The target was glutathione peroxidase from an Actinomycetota bacterium.

Target sequence: MTLKSIELKMIDGAKKTFADFSNGPVLVVNVASRCGLTPQYEALEELQKKYASKGFTVLGVPSGQFFQELADEQAISEYCSTTWGVTFPMTEKSKVNGRSRHALYKELVKAKDSSGKAGPVMWNFEKFLVLPTGEIKRFRPTTKPDDAAIIEAIEGAL

Starting minibinder sequence: DELIRALLSDDPYVASEAIQALLRNGSIAELEEALREFEKHARKGGADIRMLLFRFRDALRYKRRKNQ

Modelled complex:
């Protein structure tokens, strides 16, 4: 409910709400262009290609808070598309931790991962699968996008 | 002392918060010292702690380049 009304400004300047993506499951992932975890972009795009026709969306959220992102949204967009072939939607560069974090992340970080732990975003490429029911499943940066747990959660919500 | 104790936590969320605070507020020299301590800690750590080690190194490299 509250998540769906959250406003998002997309990297291309478009204004949307979370509801625009959340008819099906949404995998929200904070990202950065200079992170050693950037090979995960490939697997994220493969998830998007495989499941998008069934309502699934990968939503990328660039953030500079881990000191590994480019300063310019055009540079971020160009890097992701030219290096990794990314076609999934991305927001403008946003804060994911701290007092001024984006309203979406204020809600997301309340979710516990499978070990029962919650807290601020750990690093780049933390994953939050928001189900149509409003349930949020949380996966640490080290969990690859094609992990069986992520795939099963997506497929169970299609 | 509290920040270093948090940095050396076995809970990766706690360690990560400490790394983020250090990156926000620390001088390069302070970050280099903290990284040395974290490297010792991370040798015995699990996958998440070792991931944080690589990310801390990368973030510090970026900050050094930005200061040049």
């Amino acid at each position: 409910m509250t998540l769906k009304s959250i406003e998002l400004k997309m990297i291309d300047g478009a204004k949307k709400t979370f509801a625009d993506f959340s008819n099906g499951p949404v995998l929200v992932v904070n990202v950065a262009s200079r992170c050693g975890l950037t090979p995960q972009y490939e697997a994220l795009e493969e998830l998007q290609k495989k499941y998008a026709s069934k309502g699934f969306t990968v939503l990328g959220v660039p953030s500079g808070q881990f000191f590994q992102e480019l300063a310019d949204e055009q540079a971020i967009s160009e890097y992701c598309s030219t290096t990794w072939g990314v076609t999934f939607p991305m927001t403008e560069k946003s804060k994911v931790n701290g007092r001024s974090r984006h309203a979406l992340y204020k809600e997301l970080v309340k979710a516990k991962d499978s070990s029962g732990k919650a807290g601020p975003v750990m690093w780049n490429f933390e994953k939050f699968l928001v189900l149509p029911t409003g349930e949020i499943k949380r996966f640490r940066p080290t969990t690859k996008p094609d992990d069986a747990a992520i795939i099963e959660a997506i497929e169970g919500a299609l | 002392d509290e920040l270093i104790r948090a940095l050396l936590s076995d809970d990766p969320y706690v360690a990560s918060e400490a790394i983020q605070a250090l990156l926000r507020n620390g001088s390069i020299a302070e970050l280099e010292e903290a990284l040395r301590e974290f490297e010792k800690h991370a040798r015995k750590g699990g996958a998440d702690i070792r991931m944080l080690l690589f990310r801390f190194r990368d973030a510090l490299r970026y900050k050094r380049r930005k200061n040049q």

All structures and binding effects described here were computed, and would need to be confirmed by experiment.

The first design changed the binder at two positions, Y13W and R55W. Y13 had packed against target K117, M122 and R138 and hydrogen-bonded to E126 and R138, while R55 had rested on target G36 and W123. Computed binding went far down, leaving the starting sequence as the incumbent, or best design so far. No reliable complex emerged; tryptophan may have been too bulky at either site.

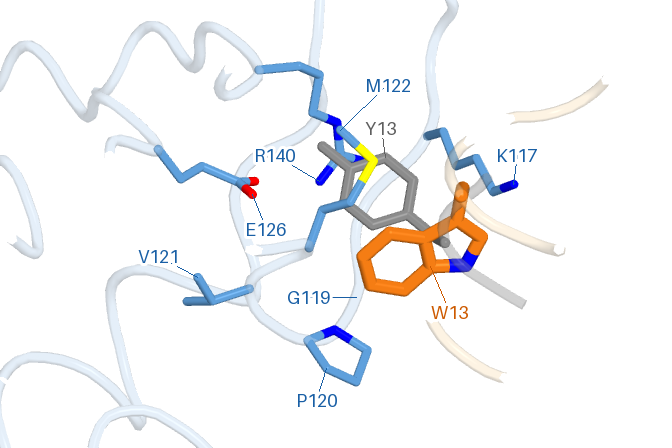
Y13W is shown with the old side chain in gray, the new one in orange, and nearby target residues, including K117, M122 and E126, in blue. These views use one predicted model apiece and draw its polar contacts as dashes; the discussion ignores those that don't recur across predictions.

L23I and L52F replaced leucines that had touched target F67 and W123, respectively. The predicted effect was strongly negative, and the binder's placement became uncertain. Both replacements were hydrophobic, which suggested that side-chain shape mattered against at least one of these aromatic rings.

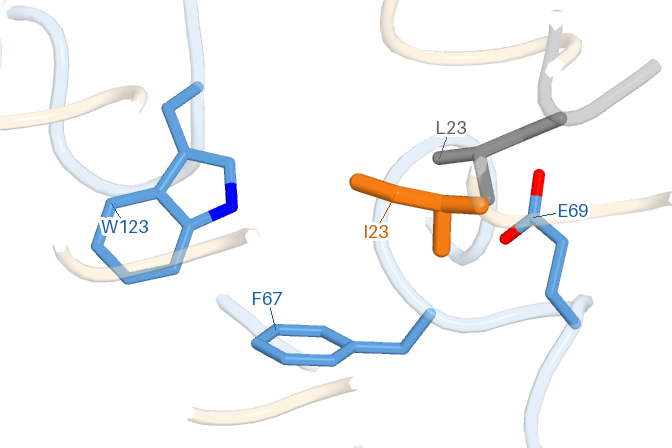
L23I is shown with target F67, E69 and W123.

The next design paired D48Y with M51F. D48 had formed a salt bridge with target R140 and a hydrogen bond with T142, and M51 had lain against target W123, P141 and T142. The design ranked far lower, with no dependable binding arrangement. Loss of the charge pair or crowding by the new rings could have been responsible.

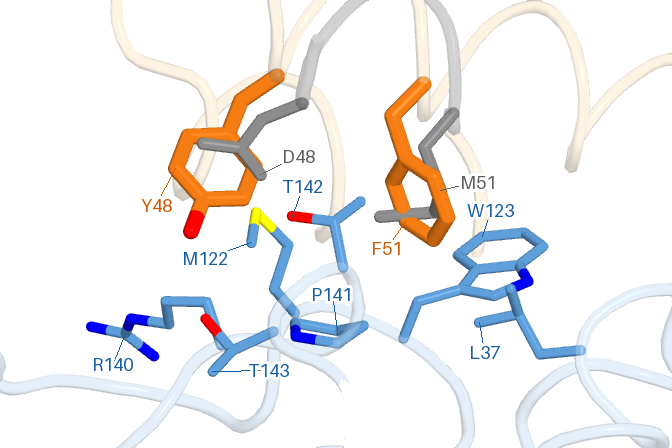
M51F and D48Y are shown among target residues including W123, R140, P141 and T142.

F56W and D58Y altered the binder's fourth helix, where F56 had made no consistent target contact and D58 had only grazed target G36 and Q68. The pair was predicted to diminish binding greatly. The complex could not be modelled with confidence, and the sparse original contacts did not explain why.

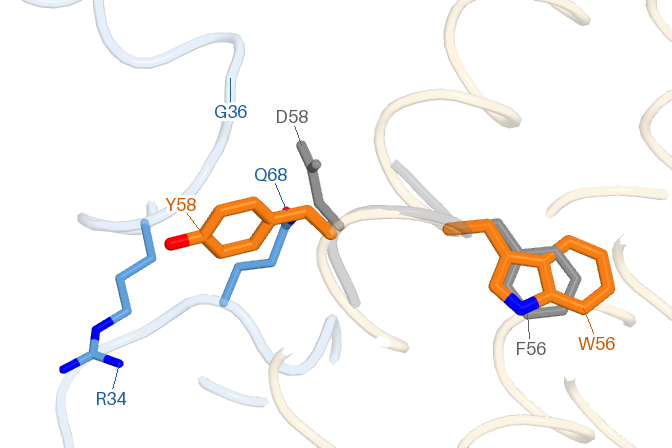
D58Y and F56W are overlaid on the earlier design's pose, with target R34, G36 and Q68.

R55Q and Y62I replaced the arginine lying on target G36 and W123 and a tyrosine lying on target R34 and F67. Computed binding went up, and this design became the incumbent. Q55 kept the W123 contact and hydrogen-bonded to target Q68, while I62 packed against R34 and Q68. Elsewhere, binder D58 gained a hydrogen bond to Q68, binder D48 met target M122, and binder Y13 lost touch with target R138. The smaller side chains may have let the helix engage Q68 better, though neither change was tested alone.

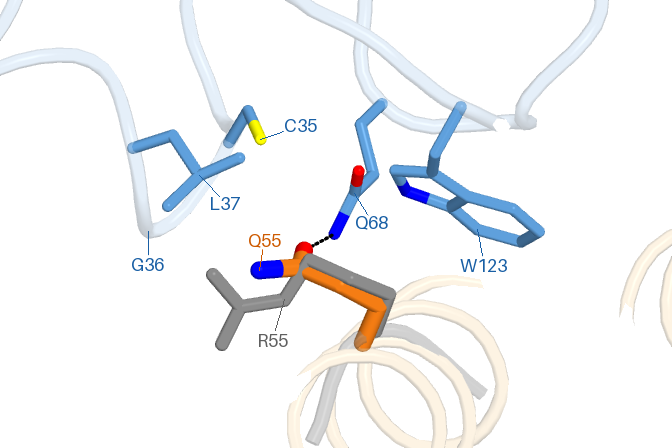
R55Q is shown with target C35, G36, L37, Q68 and W123.

D58N and R65E followed. In the incumbent, D58 had hydrogen-bonded to target Q68, and R65 had lacked a stable partner. The predicted effect was positive, and both changes were carried forward. E65 formed a salt bridge with target R34, N58 only brushed target R34, C35 and Q68, and binder Q55 gained a hydrogen bond to the target G36 backbone. Offering R34 an opposite charge was a plausible cause, although D58N may also have contributed.

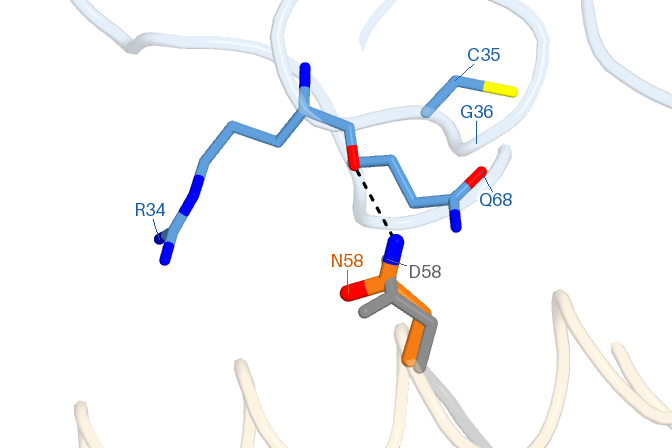
D58N is shown with target R34, C35, G36 and Q68.

D11K and D48N replaced aspartates that had formed salt bridges with target K117 and R140, respectively; D48 had also hydrogen-bonded to target T142. This design ranked far lower than the incumbent and could not be placed reliably. Removing acids from these basic partners was probably costly, and the new lysine may have repelled K117.

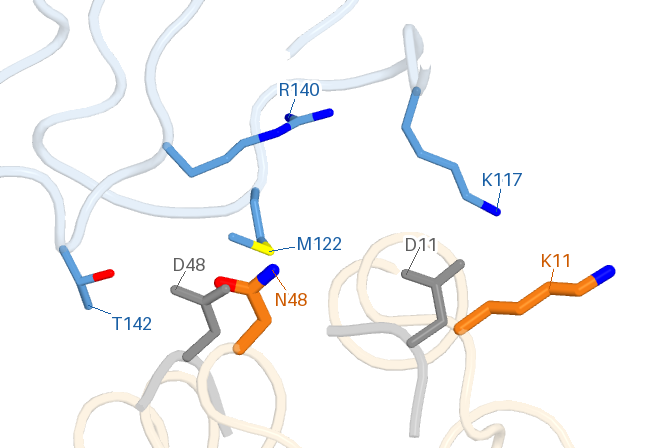
D48N and D11K are shown with target K117, M122, R140 and T142.

D11S was then made alone, at the loop position paired with target K117. Computed binding went down sharply. S11 found no lasting partner, and the hydrogen bonds from binder Y13 to target E126 and binder Q55 to target G36 disappeared, although binder M51 gained contact with target W123. The salt bridge therefore seemed to help position the wider interface.

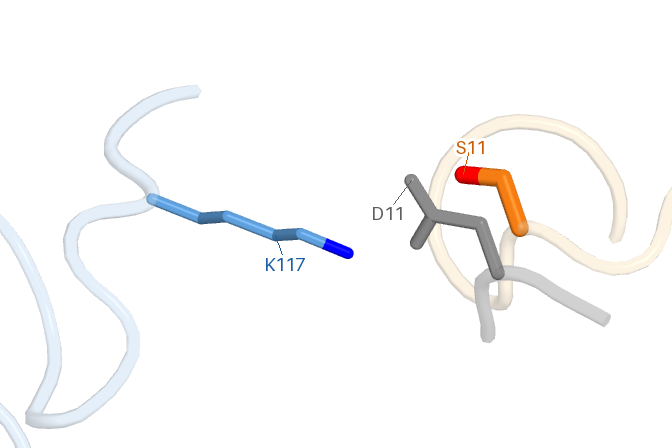
D11S is shown with target K117.

Q55E changed the glutamine that had packed against target W123 and hydrogen-bonded to Q68 and the G36 backbone. It was predicted to boost binding greatly and gave the new incumbent. E55 retained all these contacts, and binder M51 came to rest on W123. The contacts alone hardly explained so large a gain, but a carboxylate may have accepted stronger hydrogen bonds than the similarly sized amide.

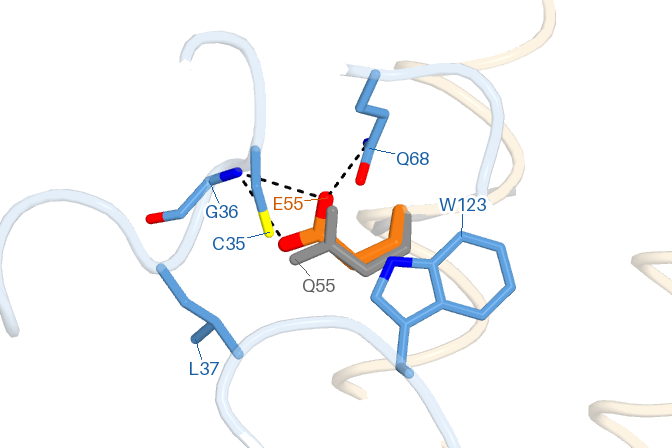
Q55E is shown with target C35, G36, L37, Q68 and W123.

L23K and R24H changed neighbors in the binder's second helix, both of which had leaned on target F67. The predicted effect was heavily negative, and no credible complex was obtained. A charged lysine probably suited the phenyl ring poorly, but the histidine's share could not be separated.

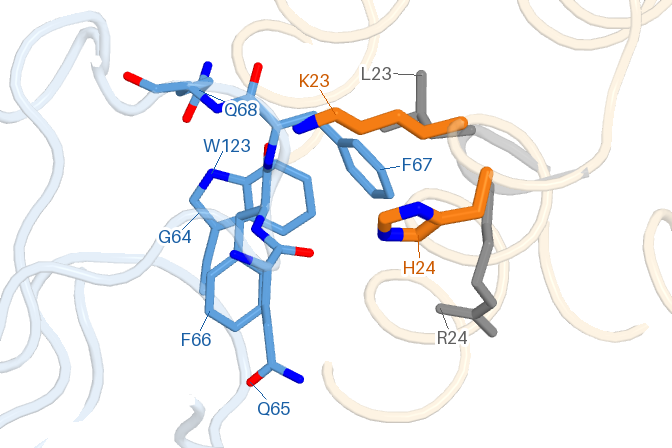
L23K and R24H are overlaid on the earlier design's pose, with target residues including F66, F67 and W123.

K66E reversed the charge of a residue with no persistent target contact. Computed binding stayed about level, and the incumbent was kept. E66 likewise found no partner, suggesting that added negative charge mattered only where it could meet the target.

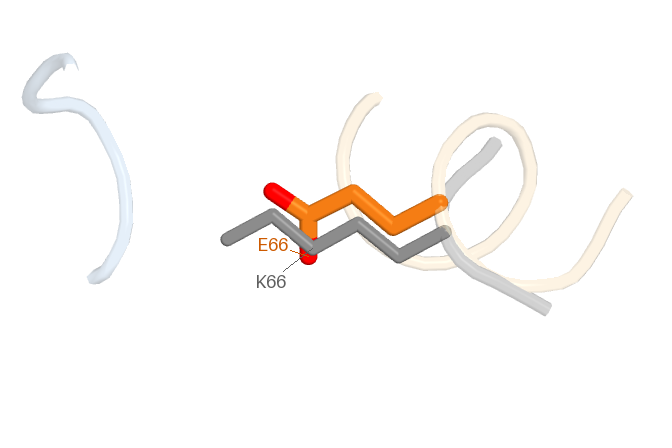
K66E is shown with no target residue close enough to draw.

A47E and R61N replaced an alanine that had skimmed target T142 and an arginine near the like-charged target R34. The design ranked about the same and was not adopted. E47 packed against T142, N61 had no regular contact, and binder N58 gained a hydrogen bond to target Q68. The new contacts and the removal of possible repulsion apparently brought little net benefit.

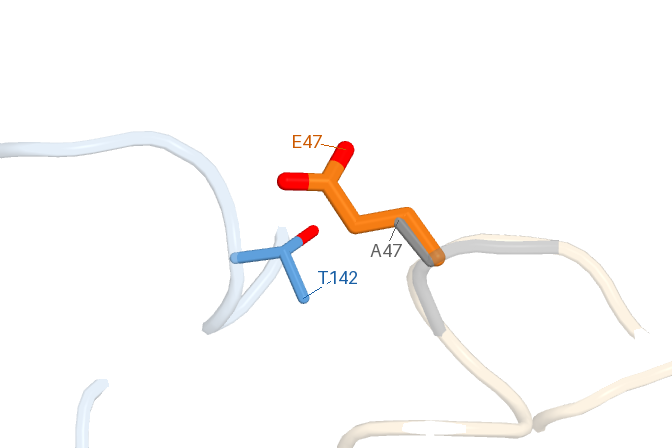
A47E is shown with target T142.

E2R and L60F involved positions in the first and fourth helices that had not steadily touched the target. The predicted effect was roughly neutral, so the incumbent stood. Neither new side chain engaged the target, which probably explained the tolerance. Binder N58 traded a hydrogen bond with the target R34 backbone for one with Q68.

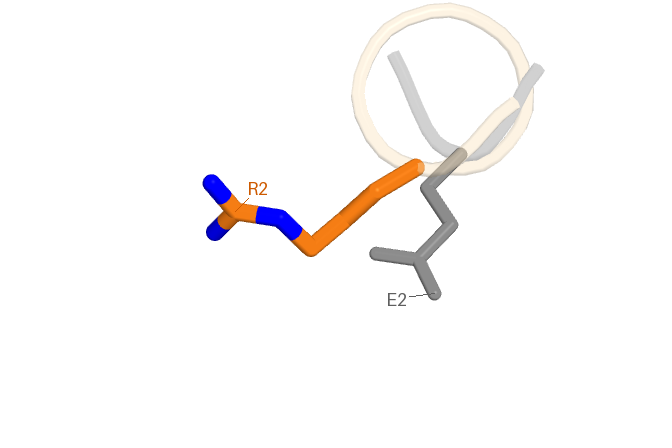
E2R is shown with no target residue within drawing range.

Another design combined L22F with A47E. L22 had lacked a regular target partner, and A47 had lightly touched target T142. Computed binding hardly moved, and neither change was retained. F22 remained unengaged, while E47 again lay against T142, a contact that seemed to add little.

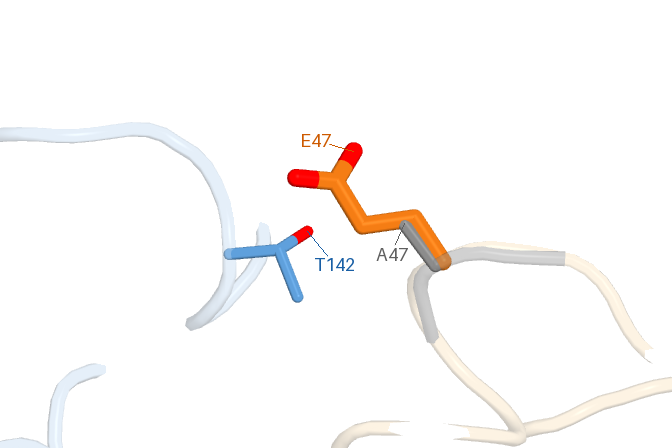
A47E is shown beside target T142.

A47E, at the edge of target T142, was also paired with I49L, at a position without sustained target contact. This design ranked alongside the incumbent, which remained in place. E47 met T142 and L49 found no partner. Across its different pairings, A47E thus appeared to be merely tolerated.

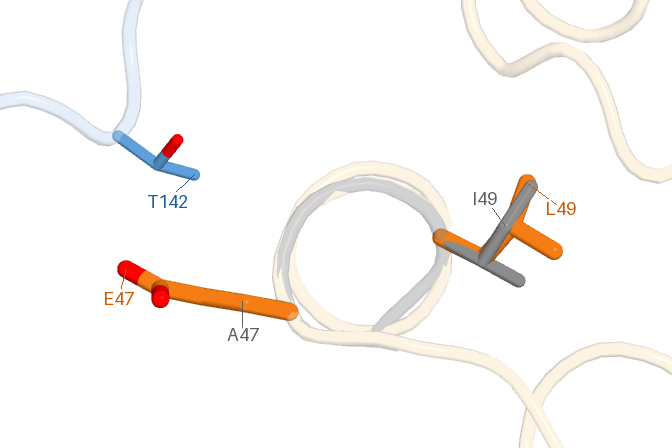
A47E and I49L are shown with target T142.

E55G replaced the glutamate that had hydrogen-bonded to target G36 and Q68 and rested on W123. It was predicted to diminish binding severely. G55 made only a backbone hydrogen bond to Q68; binder F54 also lost its packing on G36, while binder N58 settled against Q68. Loss of the side chain's polar and packing contacts was the likely cause, and glycine may also have loosened the helix.

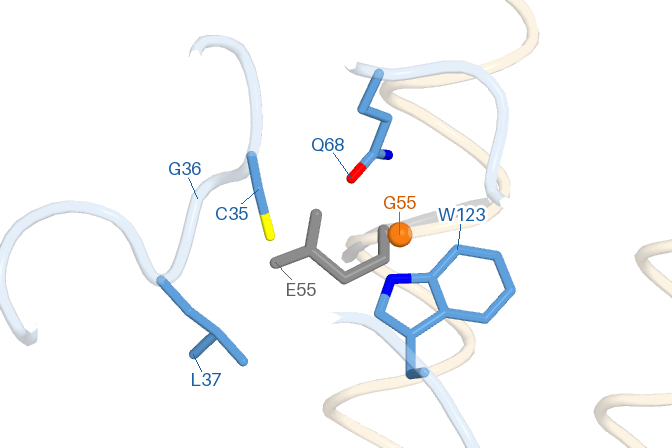
E55G is shown with target C35, G36, L37, Q68 and W123.

R50K was combined with E55Q. R50 had made no stable target contact, whereas E55 had engaged target G36, Q68 and W123. The design ranked much lower. K50 stayed unengaged and Q55 kept the glutamate's contacts, but binder M51 left W123 and binder N58 switched its hydrogen bond from the target R34 backbone to Q68. Together with the isolated Q55E result, this pointed to the charge at position 55 as the likely factor.

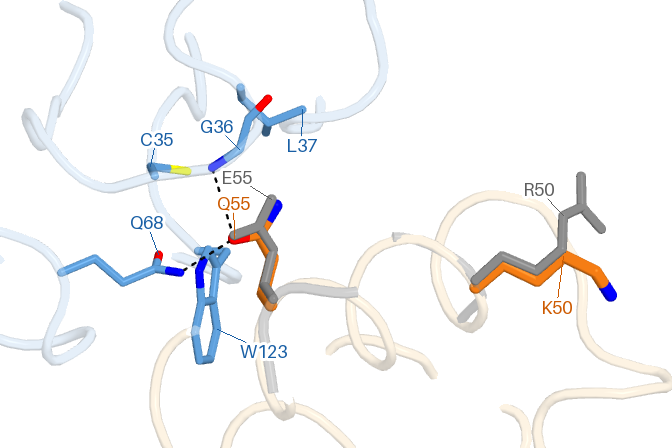
E55Q and R50K are shown with target C35, G36, L37, Q68 and W123.

A59Y changed an alanine that had been in faint contact with target F66, F67 and Q68. Computed binding went down steeply. Y59 packed against F67, but binder I62 lost contact with Q68 and binder R61 no longer sat near target R34. The large ring may have wedged this end of the helix away.

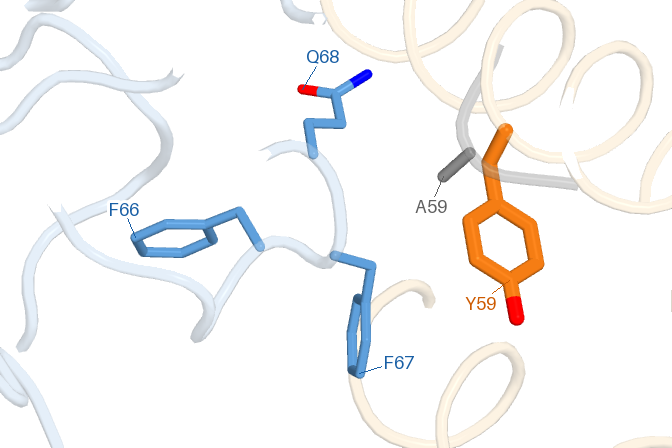
A59Y is shown with target F66, F67 and Q68.

The best design overall was the incumbent established by Q55E. It carried R55E, D58N, Y62I and R65E relative to the start, ranked far higher than that sequence, and had a confidently predicted interface.

Final sequence: DELIRALLSDDPYVASEAIQALLRNGSIAELEEALREFEKHARKGGADIRMLLFEFRNALRIKREKNQ

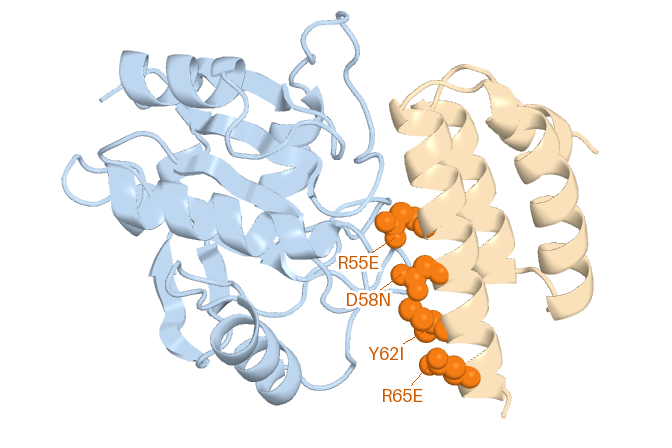
The whole final complex is shown with the target in pale blue, the binder in pale orange, and side chains that differ from the start as orange spheres.

Overall, the predictions favored acidic binder residues facing the target's basic ones: D11 with K117, D48 with R140 and E65 with R34, though only D11 was tested alone. The clearest preference was for glutamate at binder position 55, hydrogen-bonded to target Q68 and the G36 backbone and packed against W123. Nearby, binder N58 bonded to the target R34 backbone and I62 lay against R34 and Q68.

The favored design also covered target W123 with the nonaromatic, hydrophobic I19, M51 and L52, target F67 with L23 and R24, and target M122 with P12, Y13 and S16, with Y13 also hydrogen-bonding to target E126. The predictions argued against removing the acid at binder position 11 or 55 and against a large ring at 59. On the weaker evidence of paired changes, they also disfavored replacing L23 or introducing larger aromatic side chains along the interface. The changes tried at binder positions 2, 22, 47, 49, 60, 61 and 66 left computed binding essentially unchanged.